Mutations in a minibinder against a bacterial DUF488 domain-containing protein

The target was a bacterial DUF488 domain-containing protein.

Target sequence: MDKIPDHCIKFIITRFPPKWLDISKYPGTFIVKALSPSQTLLLEYKQNNDWDWYMEEFKKEMQGMSMMATLKQLEDALRVGKDICLICYEKDYTRCHRSILGQYFQNKGFQWREL

Starting binder sequence: NPAGERPEQIDVDVYEYDDGTILAVVTLYYRALDPSDARYRRTSSRRFRRRSPDESDAALRARAMAFLTRLWNRFWREHAGIDLPDDDQ

Here is the predicted structure of the unmutated complex.
């Protein structure tokens, strides 16, 4: 949180954020569960630890109307020049659905950077 | 009610039923004054049914998407300082 530019709109995409996280301390910061994997997908991944399967299932979830509506809204904000940061609190940040979302936006022609 | 207070979370849920009905739901969650209390929430929802037997699945879904877009645009304007145009879809 503290390393992210203040002008950036910050979306927490972790379905179960840490309990110690106080959103009120961070202006422009919101939890957006529509960009998180479903609870069913997360629970099954915890049991099988199959990252390749998890990524493919999340890509399928990205085709649902709730996530598509949310992705469109992020795209529209980006087109008017807003910077958006996606924040993931997964235990293993190298195995986070954030990378799949980043690839989606890159394929749409937006700049994507890991911080 | 925390009128004027910023929500901390926005959820979007879409339910598609066997009879072709779509229920689109947006929920805003607000921090409780006492952290041990349940969060306050405010739900906006709308059901969509075909206007005629000839309306396609794509047209029905587009109406639901337009509703979600309007609620998101209100969220942007009220809580993030971004004024996006509504889609006419």
């Amino acid at each position: 949180m503290d390393k992210i530019p203040d002008h950036c709109i910050k979306f927490i995409i972790t379905r179960f954020p840490p309990k110690w996280l106080d959103i009120s301390k961070y202006p422009g910061t919101f939890i957006v569960k529509a960009l998180s994997p479903s609870q069913t997908l997360l629970l099954e991944y915890k049991q099988n630890n199959d990252w390749d399967w998890y990524m493919e299932e999340f890509k399928k979830e990205m085709q649902g109307m709730s996530m598509m509506a949310t992705l469109k809204q992020l795209e529209d904000a980006l087109r008017v020049g807003k910077d958006i940061c996606l924040i993931c609190y997964e235990k293993d940040y190298t195995r986070c659905h954030r990378s799949i979302l980043g690839q989606y936006f890159q394929n749409k022609g937006f700049q994507w950077r890991e911080l | 009610n925390p009128a004027g207070e910023r929500p901390e979370q926005i959820d979007v849920d879409v339910y598609e039923y066997d009879d072709g009905t779509i229920l689109a739901v947006v929920t805003l969650y607000y921090r409780a004054l006492d952290p041990s209390d349940a969060r306050y929430r405010r739900t906006s929802s709308r059901r969509f049914r075909r206007r005629s037997p000839d309306e396609s699945d794509a047209a029905l879904r587009a109406r639901a998407m337009a509703f979600l877009t309007r609620l998101w645009n209100r969220f942007w304007r009220e809580h993030a300082g971004i004024d996006l145009p509504d889609d006419d879809q």

All structures and binding outcomes described here were predicted by computation, and none was measured.

With V14->I/W76->L installed, the first candidate was predicted to be about equivalent to the starting design. On the binder's first strand, I14 stayed beside target M65 and S66. In the binder's helix, W76 had reached target I9, F11, Q73 and A77 and hydrogen-bonded to Q73, whereas the smaller leucine met only Q73. A new hydrogen bond from binder N73 to target Q73 may have offset the loss. The starting design remained the running best.

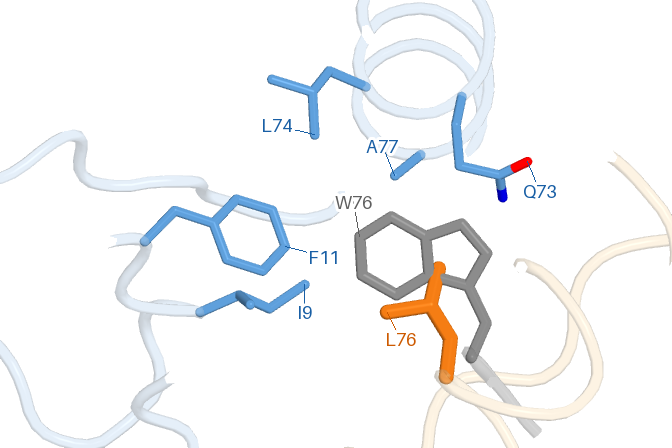
W76->L is shown near target I9, F11, Q73 and A77, with the old side chain gray, the new one orange and target residues blue. In every panel, a dashed line is a polar contact in that particular model; only those that persist from model to model count as bonds in the text.

The W72->Y variant's predicted binding paralleled that of the running best, and it was not adopted. The helical tryptophan had rested against target V32, T70 and Q73. Tyrosine exchanged V32 for A69 and added a hydrogen bond to T70, suggesting that either aromatic ring could serve on this partly polar surface.

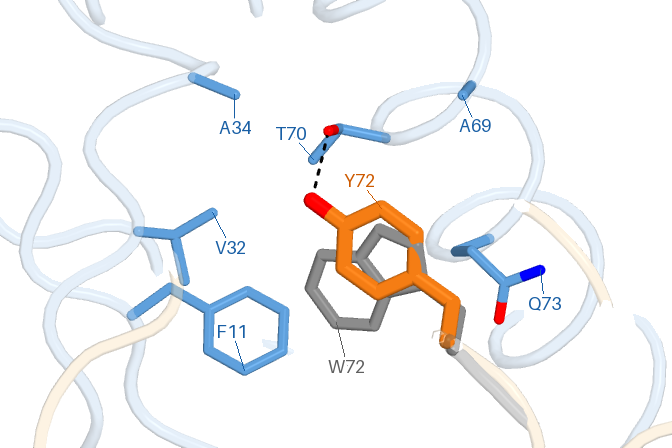
W72->Y is shown with target V32, A69, T70 and Q73.

R6->Q likely made the binder neither tighter nor looser. From the binder's N-terminal loop, arginine had donated hydrogen bonds to the backbone of target I23, Y26 and T29, while glutamine kept only the contact with target F30. Those bonds therefore appeared dispensable, although R6 stayed in the running best.

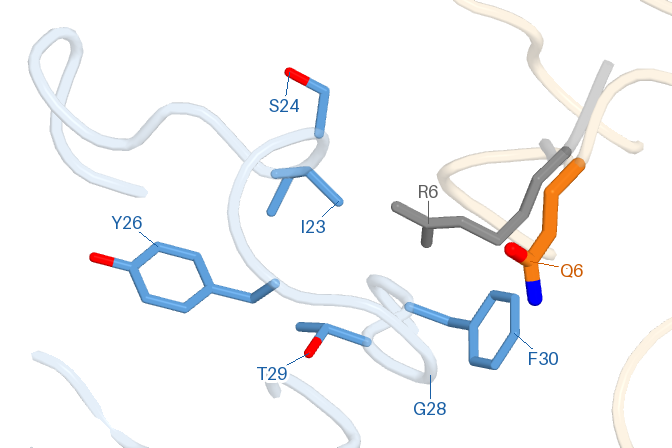
R6->Q is shown with target I23, Y26, T29 and F30.

The complex with the R6->H/L68->R variant was predicted to be less tight than that of the running best. H6 held no stable contact with the target. In the helix, L68 had lain against target A69, and arginine extended further to hydrogen-bond with T70 and Q73. Meanwhile, binder W76 lost its bond to target Q73, and binder V12 and L84 lost contact with target S66 and V80, respectively. Arginine may have disturbed its neighbors, but neither mutation could be blamed alone, and both were dropped.

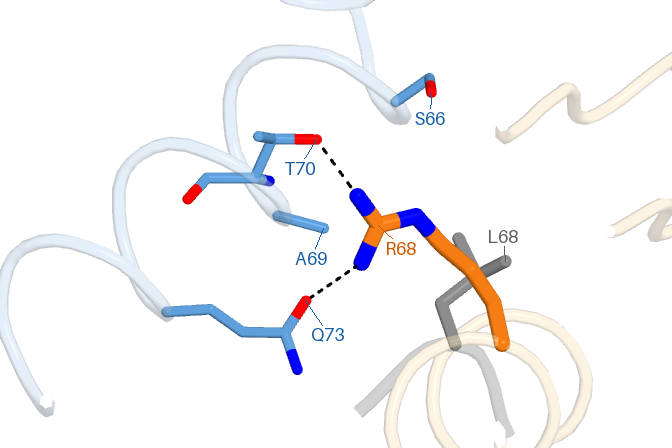
L68->R is shown with target A69, T70 and Q73.

The R31->L mutation was expected to leave the binder about as able to bind the target, and it was not kept. This loop arginine had contacted target S24, whereas leucine only grazed I23 and I31. Binder E8 took up contact with S24, and binder R6 lost its bonds to the backbone of target I23 and T29, with little apparent consequence.

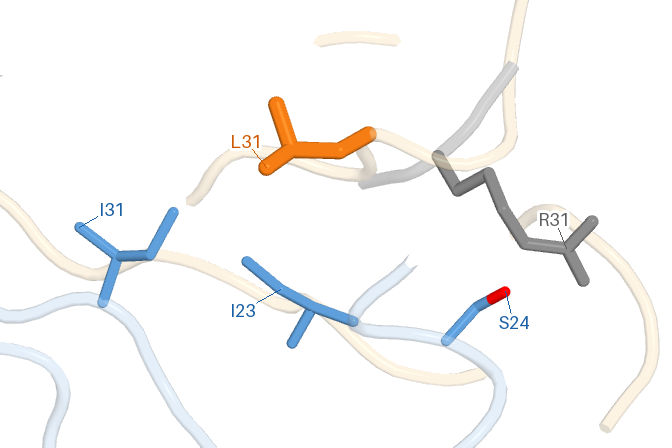
R31->L is shown with target I23, S24 and I31.

With Q9->I installed, the candidate was predicted to be an inferior binder and was set aside. Glutamine, on the binder's first strand, had leaned on target I31, and isoleucine reached both I31 and K33. Neighboring binder I10 gained a backbone hydrogen bond to target K33, while binder R6 and I82 lost contact with target F30 and I9, respectively. Isoleucine generally suits strands, and this mixture of gains and losses did not clearly explain the decline.

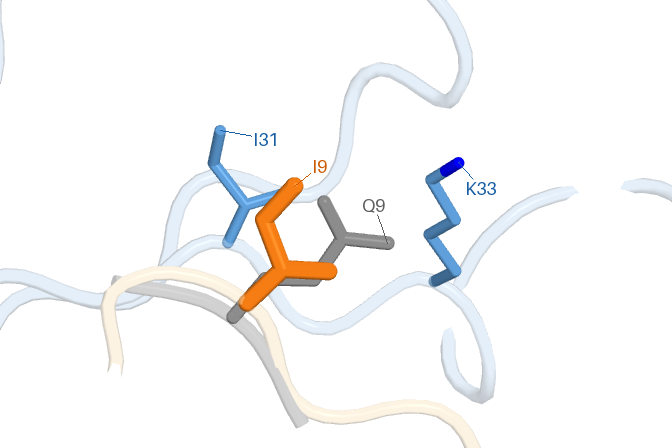
Q9->I is shown with target I31 and K33.

The E8->L/T69->N variant outperformed the running best in predicted binding. On the first strand, leucine preserved glutamate's backbone hydrogen bond with target I31 and its contact with I23, and also met S24. In the helix, threonine had only brushed target K72 and Q73, whereas the asparagine amide hydrogen-bonded to Q73. Both nonpolar packing and polar pairing were plausible contributors, and this comparison could not separate them. The double mutant became the running best.

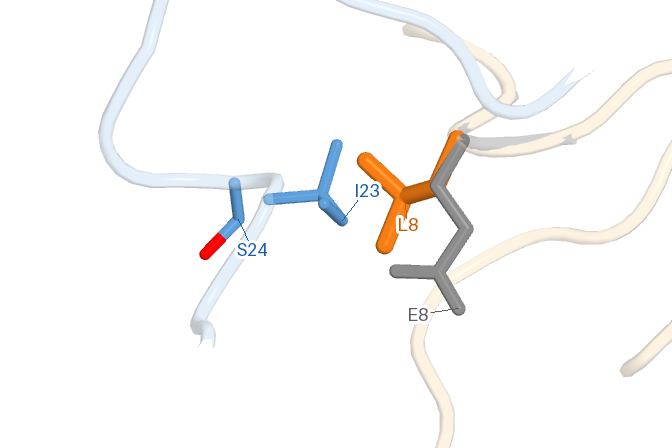
E8->L is shown with target I23 and S24.

A80->L likely made the binder tighter than the running best and was carried forward. Alanine, near the end of the binder's helix, had touched target I9, while leucine reached F30. A moderately larger aliphatic side chain probably covered the hydrophobic patch formed by these target strand residues more effectively.

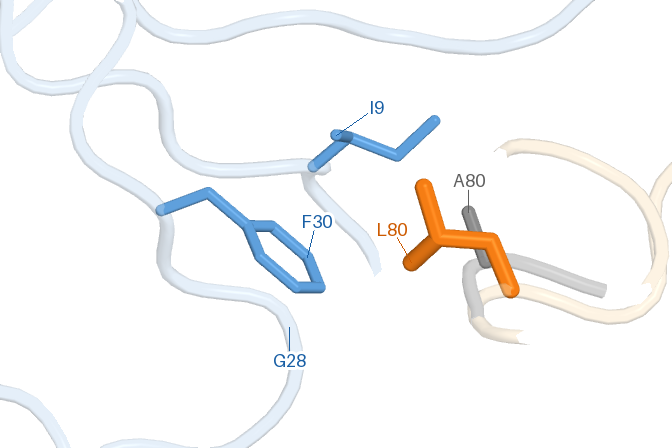
A80->L is shown with target I9 and F30.

The complex with the R61->Q variant was computed to be about as tight as that of the running best, which was retained. Arginine and glutamine both lay against target M65 from the early part of the binder's helix, suggesting that this contact did not need a positive charge.

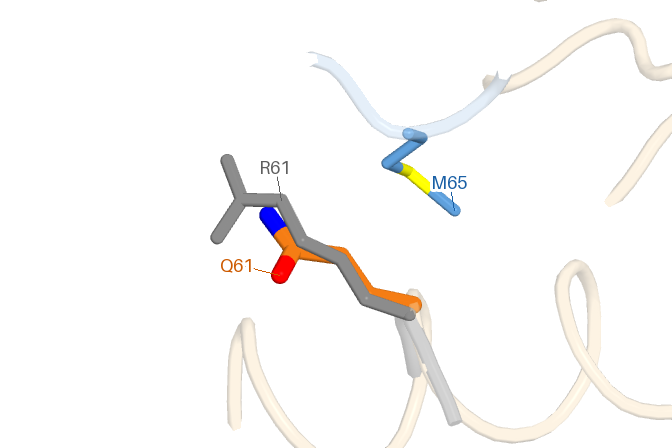
R61->Q is shown with target M65.

The D87->S mutation was thought to leave the binder just as able to bind, and it was not adopted. Aspartate in the C-terminal tail had contacted target K72, forming a salt bridge in the starting design, whereas serine scarcely reached K72 or D76. Binder N69 also lost a hydrogen bond to K72, so polar pairing with this lysine seemed to contribute little.

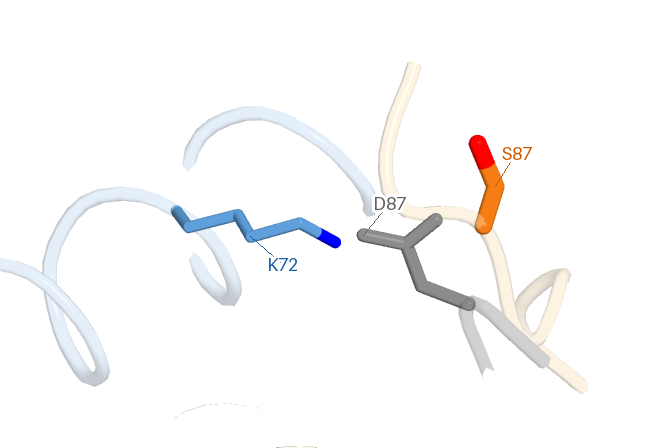
D87->S is shown with target K72.

With R61->A installed, the candidate was predicted to be an equivalent binder, leaving the running best unchanged. Shortening the side chain to a methyl group nearly abolished its contact with target M65. Together with the glutamine result, this implied that position 61 was peripheral to binding.

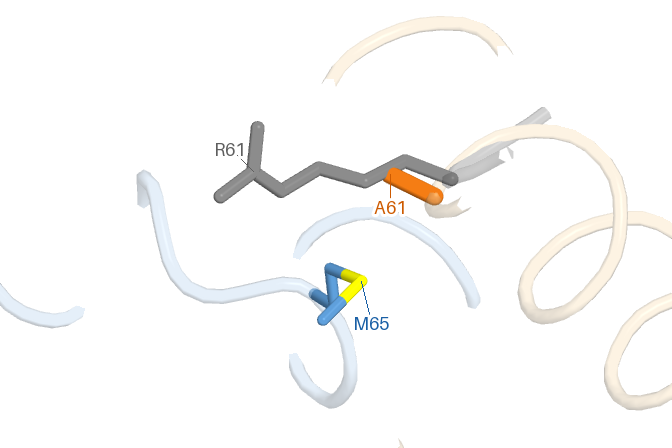
R61->A is shown with target M65.

The L8->E variant's predicted binding roughly matched that of the running best, and leucine was retained. The restored glutamate lost target S24 but kept the I23 contact and the backbone bond with I31. This reversion suggested that N69 had supplied most of the earlier joint gain, although the background now also included L80.

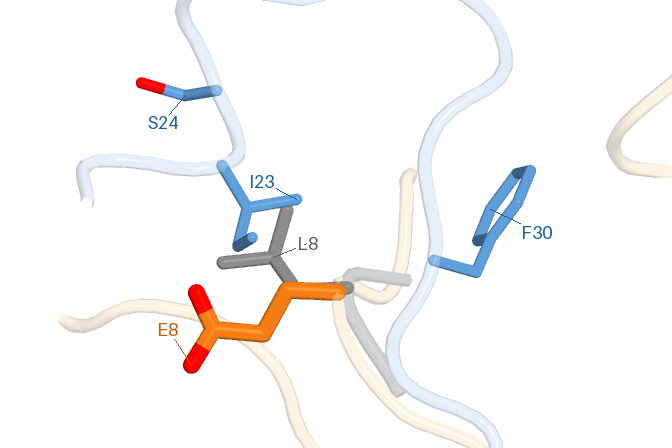
L8->E is shown with target I23, S24 and F30.

M65->F likely made the binder neither tighter nor looser, and it was not kept. The binder's helical methionine had nestled against target M65, M68 and A69. Phenylalanine preserved these contacts and reached target K72, while binder N69 lost its bond to that lysine. This largely nonpolar surface apparently accepted either a flexible chain or a ring.

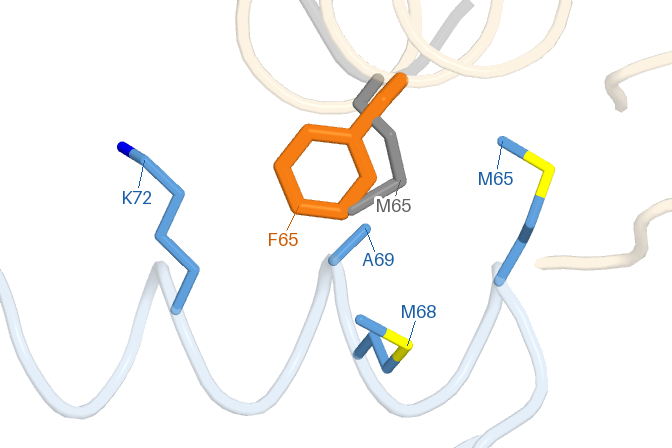
Binder M65->F is shown with target M65, M68, A69 and K72.

The complex with the L80->F variant was predicted to be less tight than that of the running best, so leucine stayed. Phenylalanine touched target I9 as well as F30, while binder R31 lost a hydrogen bond to target S24. The rigid ring may have fitted the patch less well than leucine, although the local contacts did not show why.

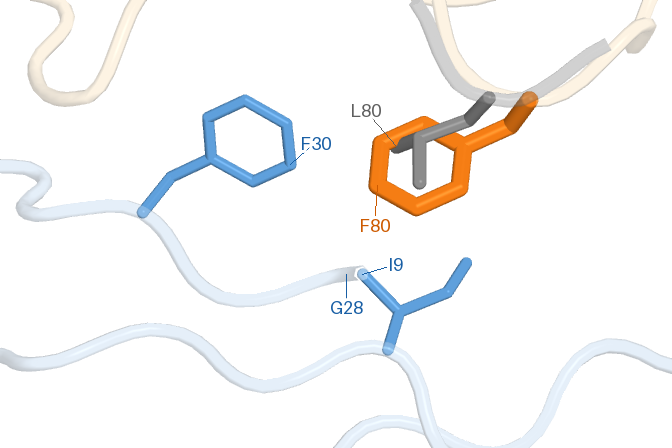
L80->F is shown with target I9 and F30.

The N73->L mutation was expected to leave the binder better able to bind the target, and it entered the running best. Both side chains at this helical position made only marginal contact with target Q73, but binder P85 newly settled against target V80. The benefit may have been indirect, since leucine favors helices more than asparagine does and could have steadied the helix and the tail beyond it.

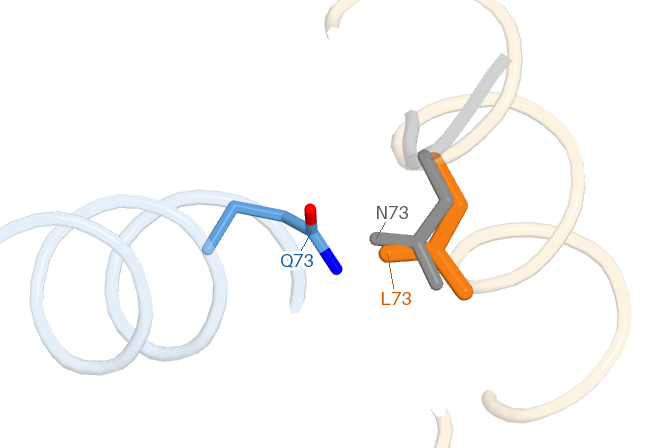
Binder N73->L is shown with target Q73.

With L84->S installed, the candidate was predicted to be a markedly inferior binder and was rejected. Leucine in the tail had lain along the target helix at D76 and A77, whereas serine made no lasting contact. Binder N69 also lost its hydrogen bonds to target K72 and Q73, and a new bond from binder W72 to target T70 evidently did not compensate. Leucine probably served as a hydrophobic anchor that a small polar residue could not replace.

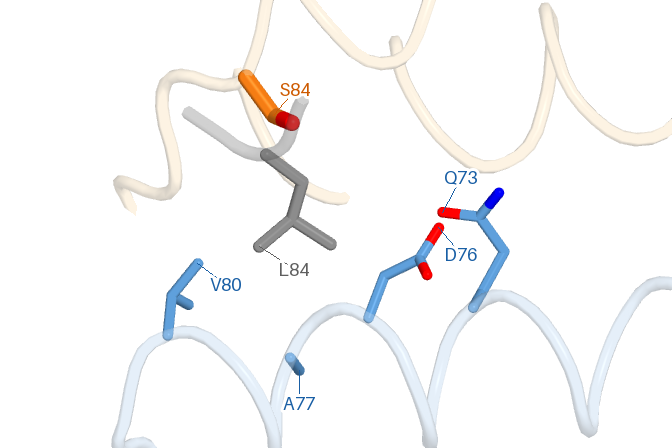
L84->S is shown with target D76, A77 and V80.

The L8->F/L80->H variant fell far below the running best in predicted binding, and neither mutation was kept. F8 preserved the backbone bond with target I31 and the contact with I23, but its side chain met I31 in place of S24. L80 now spanned target I9 and F30, whereas the more polar histidine reached only F30. Binder R6 also lost its bonds to the target backbone. Crowding at position 8 and poorer hydrophobic cover at position 80 were both possible causes.

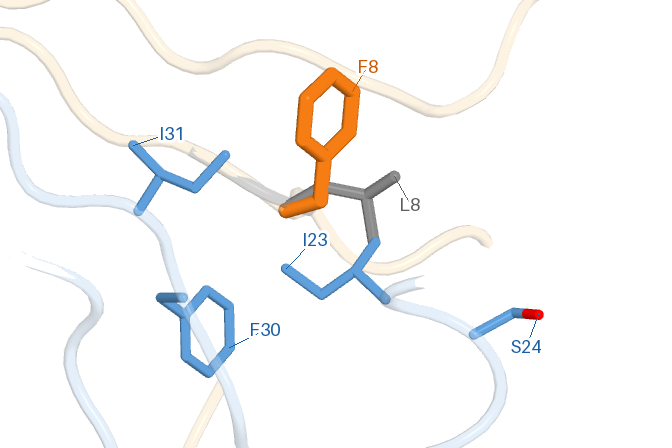
L8->F is shown with target I23, S24, F30 and I31.

Q9->P likely made the binder much looser than the running best and was discarded. Proline still touched target I31, but it lacks an amide hydrogen and restricts the backbone, so it may have distorted the strand between binder L8 and I10, both of which paired with I31. Binder R6 again lost its bonds to the target backbone. Since R6->Q had tolerated that loss, it was more plausibly a sign of distortion than the main cause.

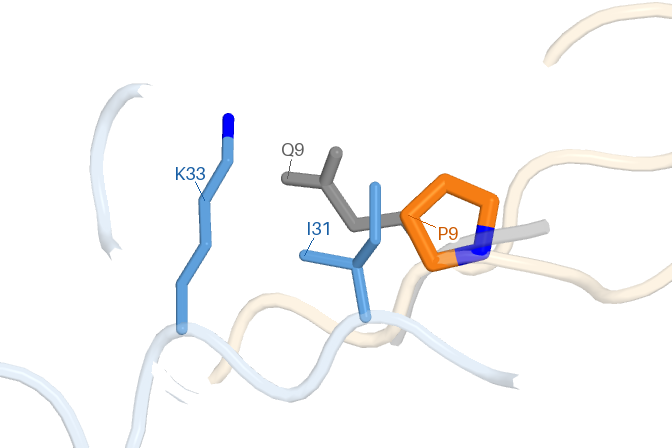
Q9->P is shown with target I31 and K33.

The complex with the I10->T variant was computed to be less tight than that of the running best, and isoleucine was retained. Threonine kept the backbone bond with target I31 and the contact with V32, and added a backbone bond with K33. Binder Q9 also gained a hydrogen bond to target K33, and binder D11 a salt bridge with target R15. The contacts thus did not explain the decline, though placing a hydroxyl beside nonpolar V32 may have been costly.

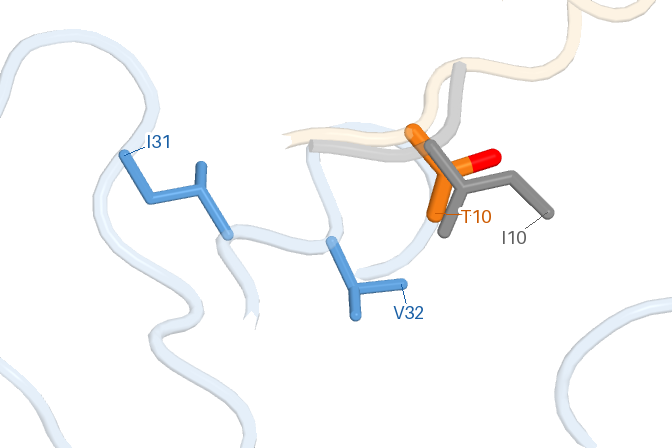
I10->T is shown with target I31 and V32.

The best design overall carried E8->L/T69->N/N73->L/A80->L. It was predicted to bind far better than the starting design, and its interface was modelled with confidence.

Final binder sequence: NPAGERPLQIDVDVYEYDDGTILAVVTLYYRALDPSDARYRRTSSRRFRRRSPDESDAALRARAMAFLNRLWLRFWREHLGIDLPDDDQ

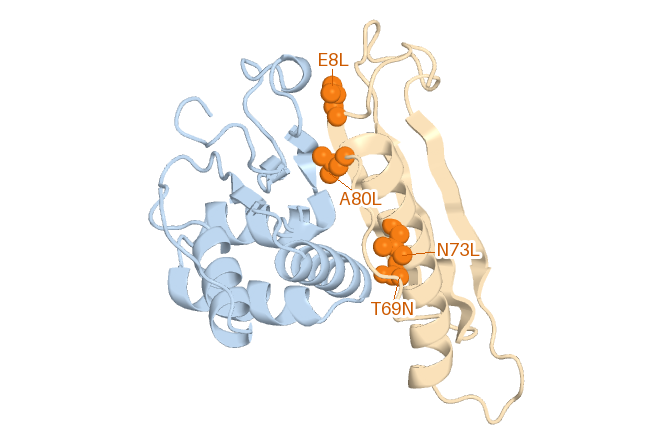
The whole final complex is shown with the target pale blue, the binder pale orange and the side chains that differ from the start as orange spheres.

Overall, the predictions favored a binder that paired its first strand with target I31 and laid a largely hydrophobic helix and tail across the adjoining surface. In the strand, binder position 8 accepted leucine or glutamate, position 9 did best with glutamine, and position 10 preferred isoleucine against target V32. The helix and tail favored leucine at 80 against target I9 and F30, leucine at 84 against target D76 and A77, leucine at 73 despite its minimal contact, and probably asparagine at 69 to bond with target Q73. Binder position 65 accepted methionine or phenylalanine, and 72 accepted tryptophan or tyrosine. W76 made broad contact, although leucine was tolerated there alongside V14->I, and the charges at 6, 31, 61 and 87 were individually dispensable. The predictions argued most strongly against proline at 9, serine at 84 and the L8->F/L80->H pair, and also against isoleucine at 9, threonine at 10, phenylalanine at 80 and the R6->H/L68->R pair. Additional hydrogen bonds alone were an unreliable guide to predicted binding.